# Fitting a minibinder to a plasmid-related protein

How does a binder grip a small nonpolar surface bordered by positive charges? That is the problem at this site on a plasmid-related protein from Pseudomonadota, where a short helix displays glycine, valine, alanine and methionine among arginines and lysines. Covering nonpolar atoms is generally favorable, but stripping water from nearby charges has a cost.

The target sequence is: MATTPLDFLLQKYGPTMTLEELAVALKRKPGGVRVVLAMRTEEWAISLNSRKIYIGRRVHFPTDAVAELLTGDLIRKGTE

The starting minibinder, 94 residues long, is: SKKEKKRRKKVRKEAKKKLKKIIKKGVKEGDYKGMVRETNKIIQKAKKAAHAQIVLMVFYTLSKKYGLDENSDAFDRIVELFEQRIDKLIKAAQ

The two are predicted to dock like this:
């Protein structure tokens, strides 16, 4: 039985991810991810922004939100 | 429109000129508060979300070129200011 993206991400990062951890999961540079999130043009970035939480000055992203985008994005974006 | 395409070109050109000077000076002198302040003046002049988005992309490109650390507090604050402005402009257009 294959490990789901959610199970993998939960094992590695726990229930939330920092921006740096999100960037690793997306295989992108953190600054680039930060900029794309601020741009409000990509649907995945809009979705993550709506679910992000702040712990002090540090932004965190629910790990299930990231897994949903990776799974949904791969399936939906496979033809794009 | 043709008029808006010309405006976006002008926005990009002016941002490139101004942000180059601001980022280079800020990094060279270690004046990150001044960099944030001067960049925010440019951010607040954007009248459309598309214009603020263009300026943000210019900022990101020049940050890499002139060595503003993308993990720095200054980079974070500037991107946050862009985010706030873009959100405001999107809501104003609705």
């Amino acid at each position: 039985m294959a490990t789901t993206p959610l199970d993998f991400l939960l094992q590695k990062y726990g229930p939330t991810m920092t921006l740096e951890e999100l960037a690793v999961a997306l295989k992108r540079k953190p600054g680039g991810v930060r900029v794309v999130l601020a741009m409000r043009t990509e649907e995945w970035a809009i979705s993550l922004n709506s679910r992000k939480i702040y712990i002090g000055r540090r932004v965190h992203f629910p790990t299930d939100a990231v897994a949903e985008l990776l799974t949904g994005d791969l399936i939906r974006k496979g033809t794009e | 429109s043709k008029k808006e395409k010309k405006r976006r070109k002008k926005v990009r050109k002016e941002a490139k000129k101004k942000l180059k000077k601001i980022i280079k000076k800020g990094v060279k002198e270690g004046d990150y508060k001044g960099m944030v302040r001067e960049t925010n003046k440019i951010i607040q002049k954007a009248k459309k979300a598309a214009h603020a988005q263009i300026v943000l992309m210019v900022f990101y490109t020049l940050s890499k070129k002139y060595g503003l650390d993308e993990n720095s507090d200054a980079f974070d604050r500037i991107v946050e200011l862009f985010e706030q402005r873009i959100d405001k402009l999107i809501k104003a257009a609705q």

The binder meets the target with its third and fourth helices and the loop between them. Each design is made from the best one so far, called the parent, and is compared with it. All structures and binding effects described here come from computation rather than experiment.

## Leu56Ile

Binder Leu56, in helix 3, rests against target Val35, Ala38 and Met39. What happens when it becomes its isomer, isoleucine?

The design ranks about the same, and the parent stays. Ile56 keeps target Val35 and Met39 but loses Ala38, so the position appears to tolerate a small change in nonpolar shape.

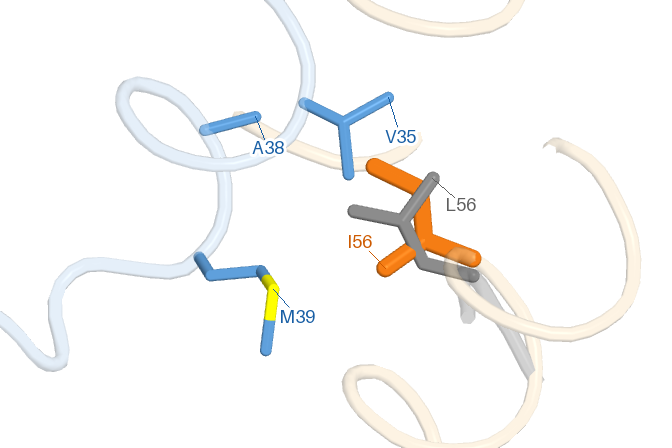
Leu56Ile is shown with the old side chain in gray, the new one in orange, and target Val35, Ala38 and Met39 in blue. These views use one predicted model apiece and draw its polar contacts as dashes; the text follows the consensus of the predictions, so the two can differ.

## Glu83Asp

In helix 4, binder Glu83 lies against target Ala38 and Arg40 and forms salt bridges with Arg40 and Lys52. How does a shorter acid fare?

It ranks better and becomes the parent. Asp83 retains the salt bridges and the Ala38 contact, and adds a backbone hydrogen bond with target Arg40. The shorter side chain may let the chains settle closer while still pairing the charges.

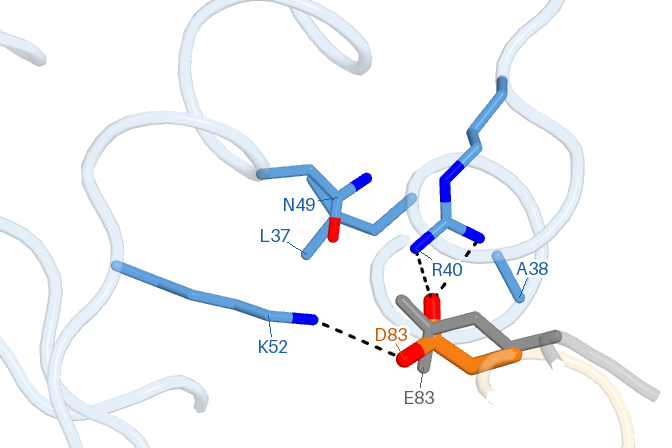
Glu83Asp is shown with target Leu37, Ala38, Arg40, Asn49 and Lys52.

## Asp87Leu

Binder Asp87, in helix 4, forms a salt bridge with target Arg40 in the starting design but only grazes it in the parent. What does leucine do here?

The design scores far below the parent and is dropped. No reliable binding arrangement emerges. Losing a negative charge near the arginine may matter, but so faint a contact hardly explains so large an effect.

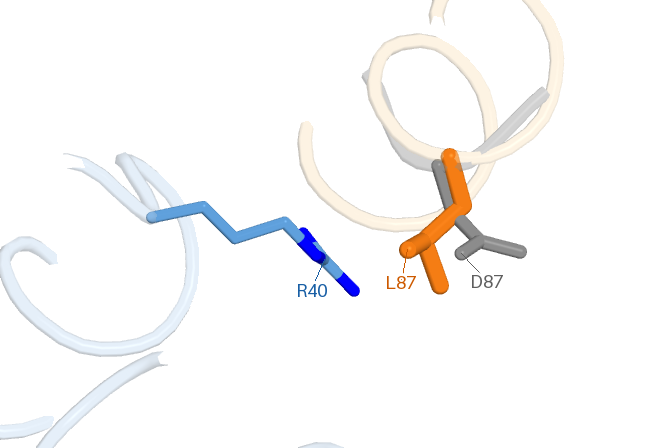
Asp87Leu is overlaid on the parent's pose beside target Arg40.

## Asp76Ala

Binder Asp76, in helix 4, leans on target Arg34 and forms a salt bridge with it. What follows from trimming it to alanine?

The mutation is predicted to be helpful and is carried forward. Ala76 still touches Arg34, and binder Asp83 gains a hydrogen bond to target Asn49. An exposed salt bridge often barely repays the cost of shedding water, which may be why this one is dispensable.

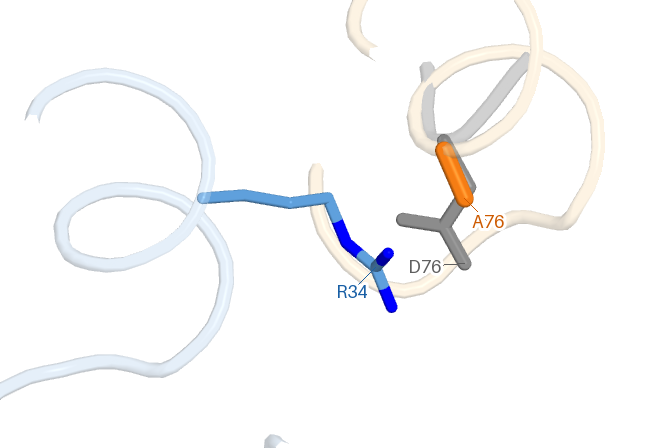
Asp76Ala is shown next to target Arg34.

## Asn71Trp and Ile86Leu

Binder Asn71, in the loop, brushes target Pro30, while binder Ile86, in helix 4, just reaches target Ala38 and Arg40. How do tryptophan and leucine, respectively, compare?

Together they score about level with the parent, and neither is kept. Trp71 settles against Pro30, Leu86 stays peripheral, and binder Ile90 gains contact with target Arg40. Extra contact at the rim need not bring a net benefit.

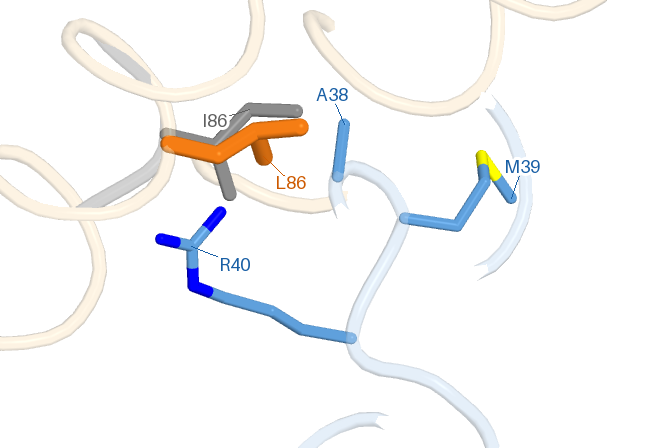
Ile86Leu is shown with target Ala38, Met39 and Arg40.

## Asn71Asp and Asp87Leu

Binder Asn71 and Asp87 make only glancing contact with target Pro30 and Arg40, respectively. What if the loop gains an acid while helix 4 trades one for leucine?

This design ranks better, and both mutations enter the parent. Asp71 skims target Pro30 and Gly31, and Leu87 lies against Arg40, plausibly along its hydrocarbon stem. Neither mutation can take the credit alone. Asp87Leu was very harmful earlier, so its effect seems to depend on the background, which now includes Ala76 and Asp71.

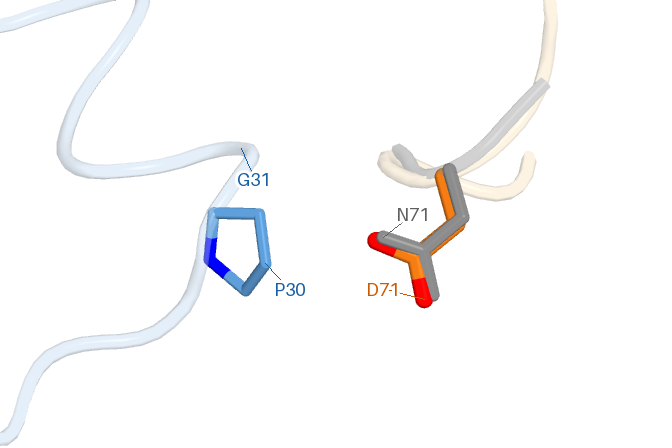
Asn71Asp is shown near target Pro30 and Gly31.

## Asp83Ser

Binder Asp83 touches target Ala38, pairs with the charges of Arg40 and Lys52, and hydrogen bonds to Asn49. How does neutral serine compare?

It scores below the parent, so Asp83 stays. Ser83 still touches Ala38 and hydrogen bonds with Arg40, but the salt bridges and the Asn49 bond vanish. A hydroxyl is probably a poor substitute for a carboxylate in this basic patch.

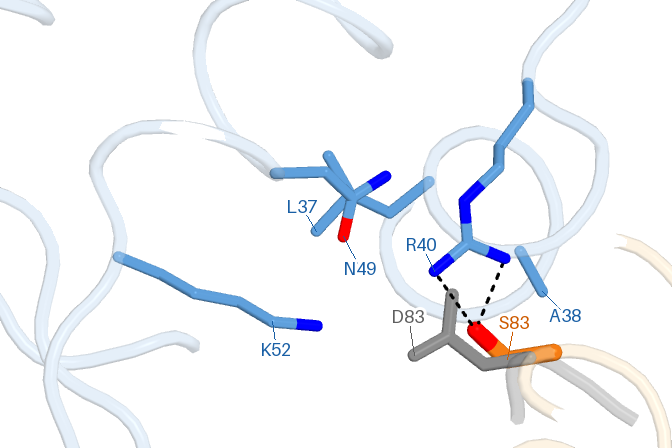
Asp83Ser is shown among target Leu37, Ala38, Arg40, Asn49 and Lys52.

## Ala76Asp

Binder Ala76 sits against target Arg34. What does restoring the original aspartate do?

The design ranks far worse and is discarded, with no dependable placement on the target. Asp76 is tolerated alongside Asp87 in the early designs, yet both designs combining it with Leu87 fare very badly. This suggests that Leu87 relies on the change to Ala76, though the contacts do not show why.

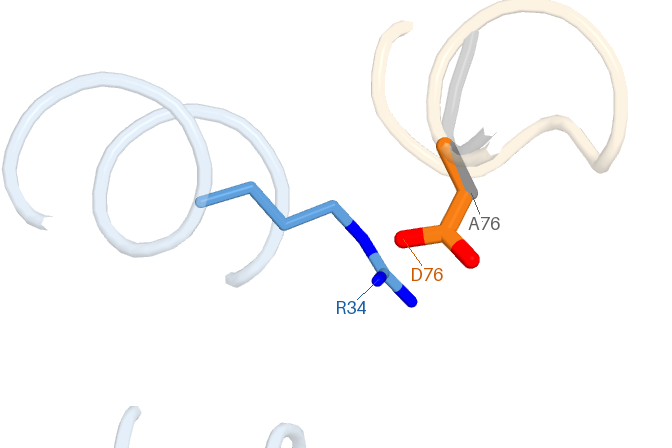
Ala76Asp is superimposed on the parent's pose beside target Arg34.

## Asp71Leu and Ile86Val

Binder Asp71 lightly touches target Pro30 and Gly31, and binder Ile86 does the same to target Ala38 and Arg40. What comes of leucine at 71 and the smaller valine at 86?

The pair is predicted to be very harmful and is not kept. The binder sits differently, with Val86 against target Leu10 and Leu71 lacking a consistent partner. Either mutation, or the combination, could be responsible.

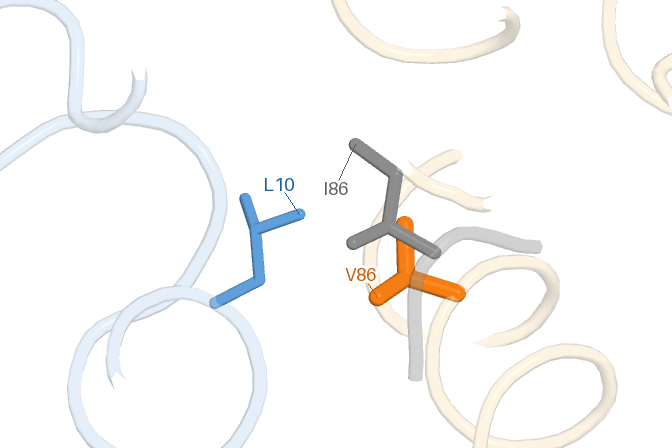
Ile86Val is shown near target Leu10, with the parent binder overlaid on the new pose.

## Phe75Asp

Binder Phe75, in helix 4, covers target Gly31 and Val35. How does an acid fare in place of the ring?

It ranks worse, and Phe75 is retained. Asp75 makes no lasting contact, and binder Glu70 loses its hydrogen bond to the backbone of target Gly32. The surface offered by glycine and valine probably suits a broad nonpolar ring better than a short, water-loving acid.

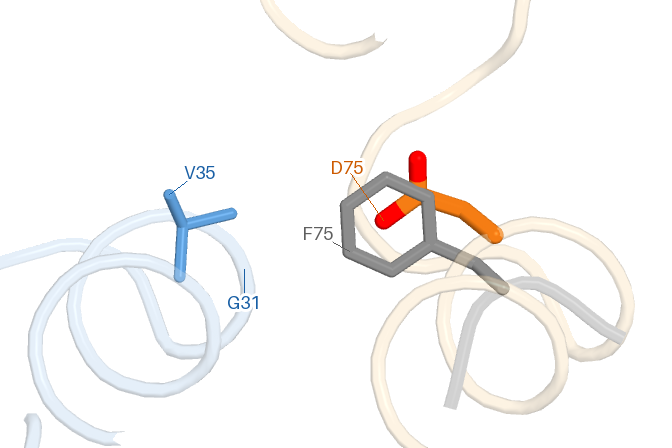
Phe75Asp is shown with target Gly31 and Val35.

## Val79Met

Binder Val79, in helix 4, nestles against target Arg34 and Val35. What is the effect of a longer, flexible methionine?

The mutation is predicted to be harmless, with no clear gain, so the parent stands. Met79 touches the same residues, suggesting room for either nonpolar shape. At target Arg40, binder Ile86 gains contact while binder Asp83 loses its backbone hydrogen bond.

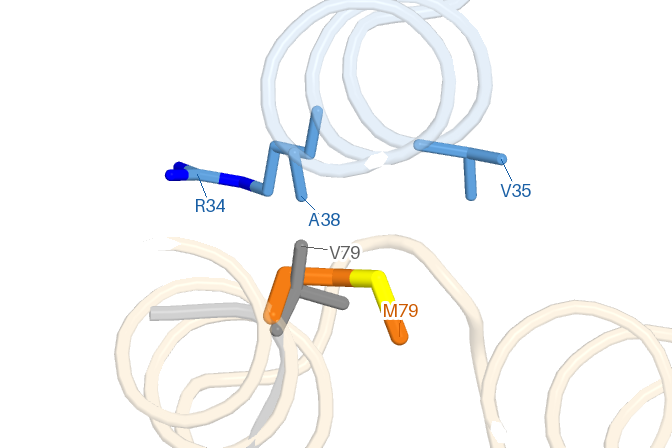
Val79Met is shown beside target Arg34, Val35 and Ala38.

## Tyr60Lys and Phe75Tyr

Binder Tyr60, in helix 3, meets target Val35, and binder Phe75 meets target Gly31 and Val35. What happens with lysine at 60 and tyrosine at 75?

The design scores far below the parent and is set aside, its bound position uncertain. Lysine brings positive charge toward an already basic site, and the added hydroxyl at 75 may be costly to bury. Their effects cannot be separated here.

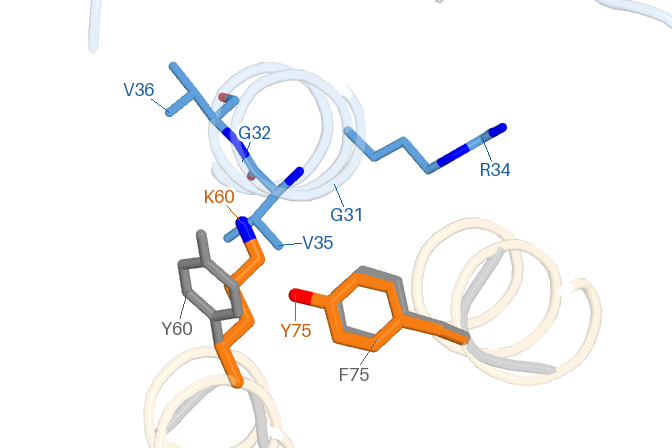
Tyr60Lys and Phe75Tyr are overlaid on the parent's pose with target Gly31, Gly32, Arg34, Val35 and Val36.

## Glu80Phe

Binder Glu80, in helix 4, hydrogen bonds to target Tyr54. How does an aromatic ring compare as the tyrosine's neighbor?

It ranks worse, leaving Glu80 in place. Phe80 scarcely reaches Tyr54, and binder Asp83 loses its bond to target Asn49. The design apparently gives up polar interactions without gaining useful ring packing.

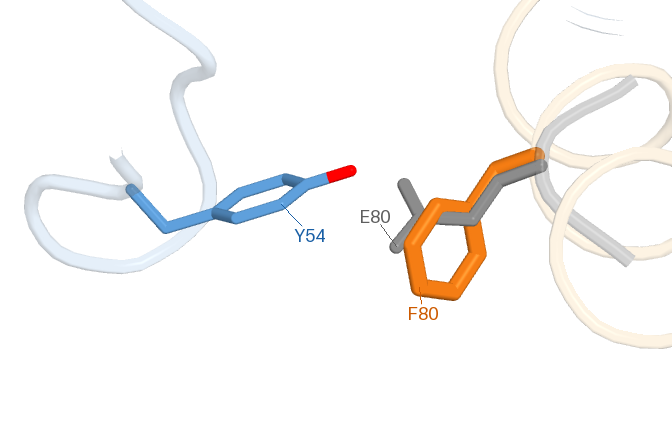
Glu80Phe is shown next to target Tyr54.

## Gln53Tyr

Binder Gln53, in helix 3, rests on target Met39 and hydrogen bonds to its backbone. What does tyrosine do in its place?

The mutation is predicted to be very harmful and is rejected. No trustworthy model of the complex results. A bulky, rigid ring probably cannot reproduce the way glutamine's amide reaches the target backbone.

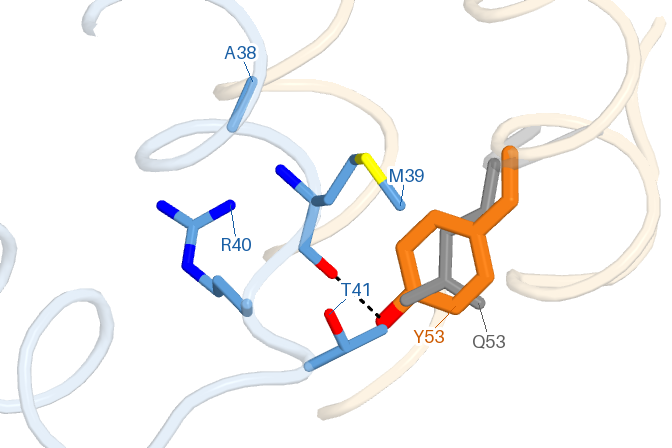
Gln53Tyr is shown with target Ala38, Met39, Arg40 and Thr41.

## Tyr60Glu

Binder Tyr60 lies against target Val35. What is the result of putting glutamate there?

The design ranks far worse, so Tyr60 stays. The binder cannot be placed with any certainty. Although the wider site is basic, this position faces valine, and a charge probably cannot replace that nonpolar contact.

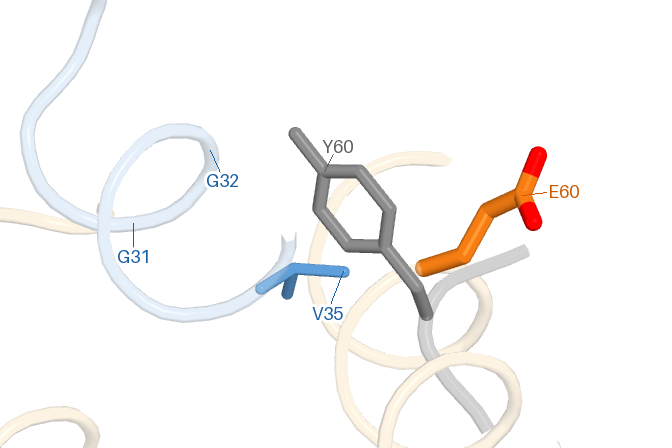
Tyr60Glu is superimposed on the parent's pose near target Gly31, Gly32 and Val35.

## Tyr60Met and Asp71Glu

Binder Tyr60 contacts target Val35, while binder Asp71 grazes target Pro30 and Gly31. How do methionine at 60 and a longer acid at 71 fare together?

They rank about even with the parent and are not adopted. Met60 only brushes Val35, while Glu71 lies against Pro30 and hydrogen bonds to the Gly31 backbone. Binder Glu70 loses its contacts with target Gly31 and Gly32. Gains and losses may cancel, and uncharged methionine may suit position 60 better than lysine or glutamate.

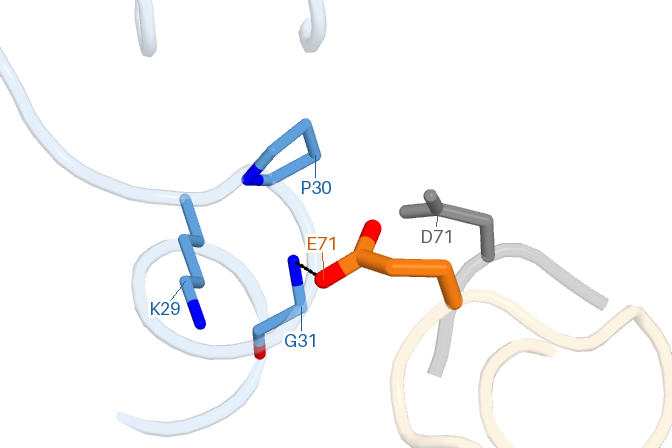
Asp71Glu is shown with target Lys29, Pro30 and Gly31.

## Met57Tyr

Binder Met57, in helix 3, presses against target Met39. What changes with tyrosine?

The ranking hardly moves, and the parent is kept. Tyr57 has only slight contact with Met39, which suggests that close packing from this position is not essential.

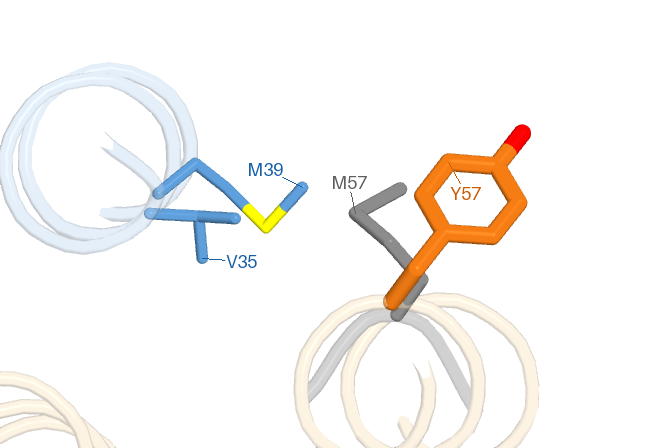
Met57Tyr is shown beside target Val35 and Met39.

## What this target wants from a binder

The best design carries Asn71Asp, Asp76Ala, Glu83Asp and Asp87Leu. It ranks far better than the starting design, and its interface is predicted with confidence.

Its sequence is: SKKEKKRRKKVRKEAKKKLKKIIKKGVKEGDYKGMVRETNKIIQKAKKAAHAQIVLMVFYTLSKKYGLDEDSDAFARIVELFDQRILKLIKAAQ

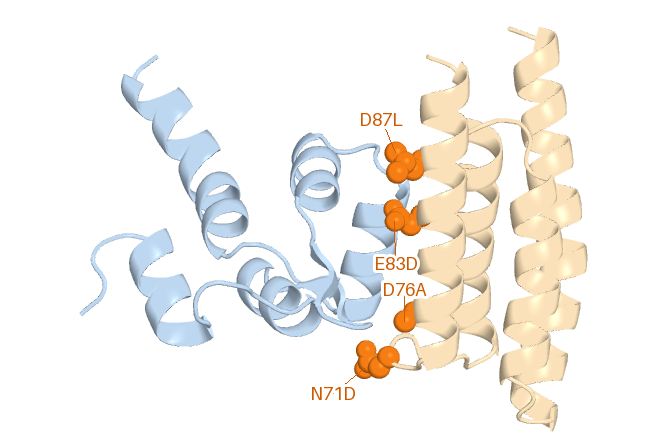
The whole final complex is shown with the target in pale blue, the binder in pale orange, and side chains that differ from the start as orange spheres.

The predictions favor largely nonpolar cover for the target helix from Gly31 to Met39, supplied by binder Leu56, Tyr60, Phe75 and Val79. Isoleucine at 56, tyrosine at neighboring 57 and methionine at 79 are tolerated, whereas acids at 60 and 75 are disfavored.

Around that core, they favor well-placed polar groups: binder Gln53 for the backbone of target Met39, binder Glu80 for target Tyr54, and a short acid at binder position 83 for target Arg40, Asn49 and Lys52. Binder Ala76 and Leu87 can rest against target Arg34 and Arg40 without pairing their charges, with Asp71 accompanying them in the binder's loop.

The predictions argue against aromatic replacements at binder positions 53 and 80, removing the charge at 83, and combining Asp76 with Leu87, Leu71 with Val86, or Lys60 with Tyr75.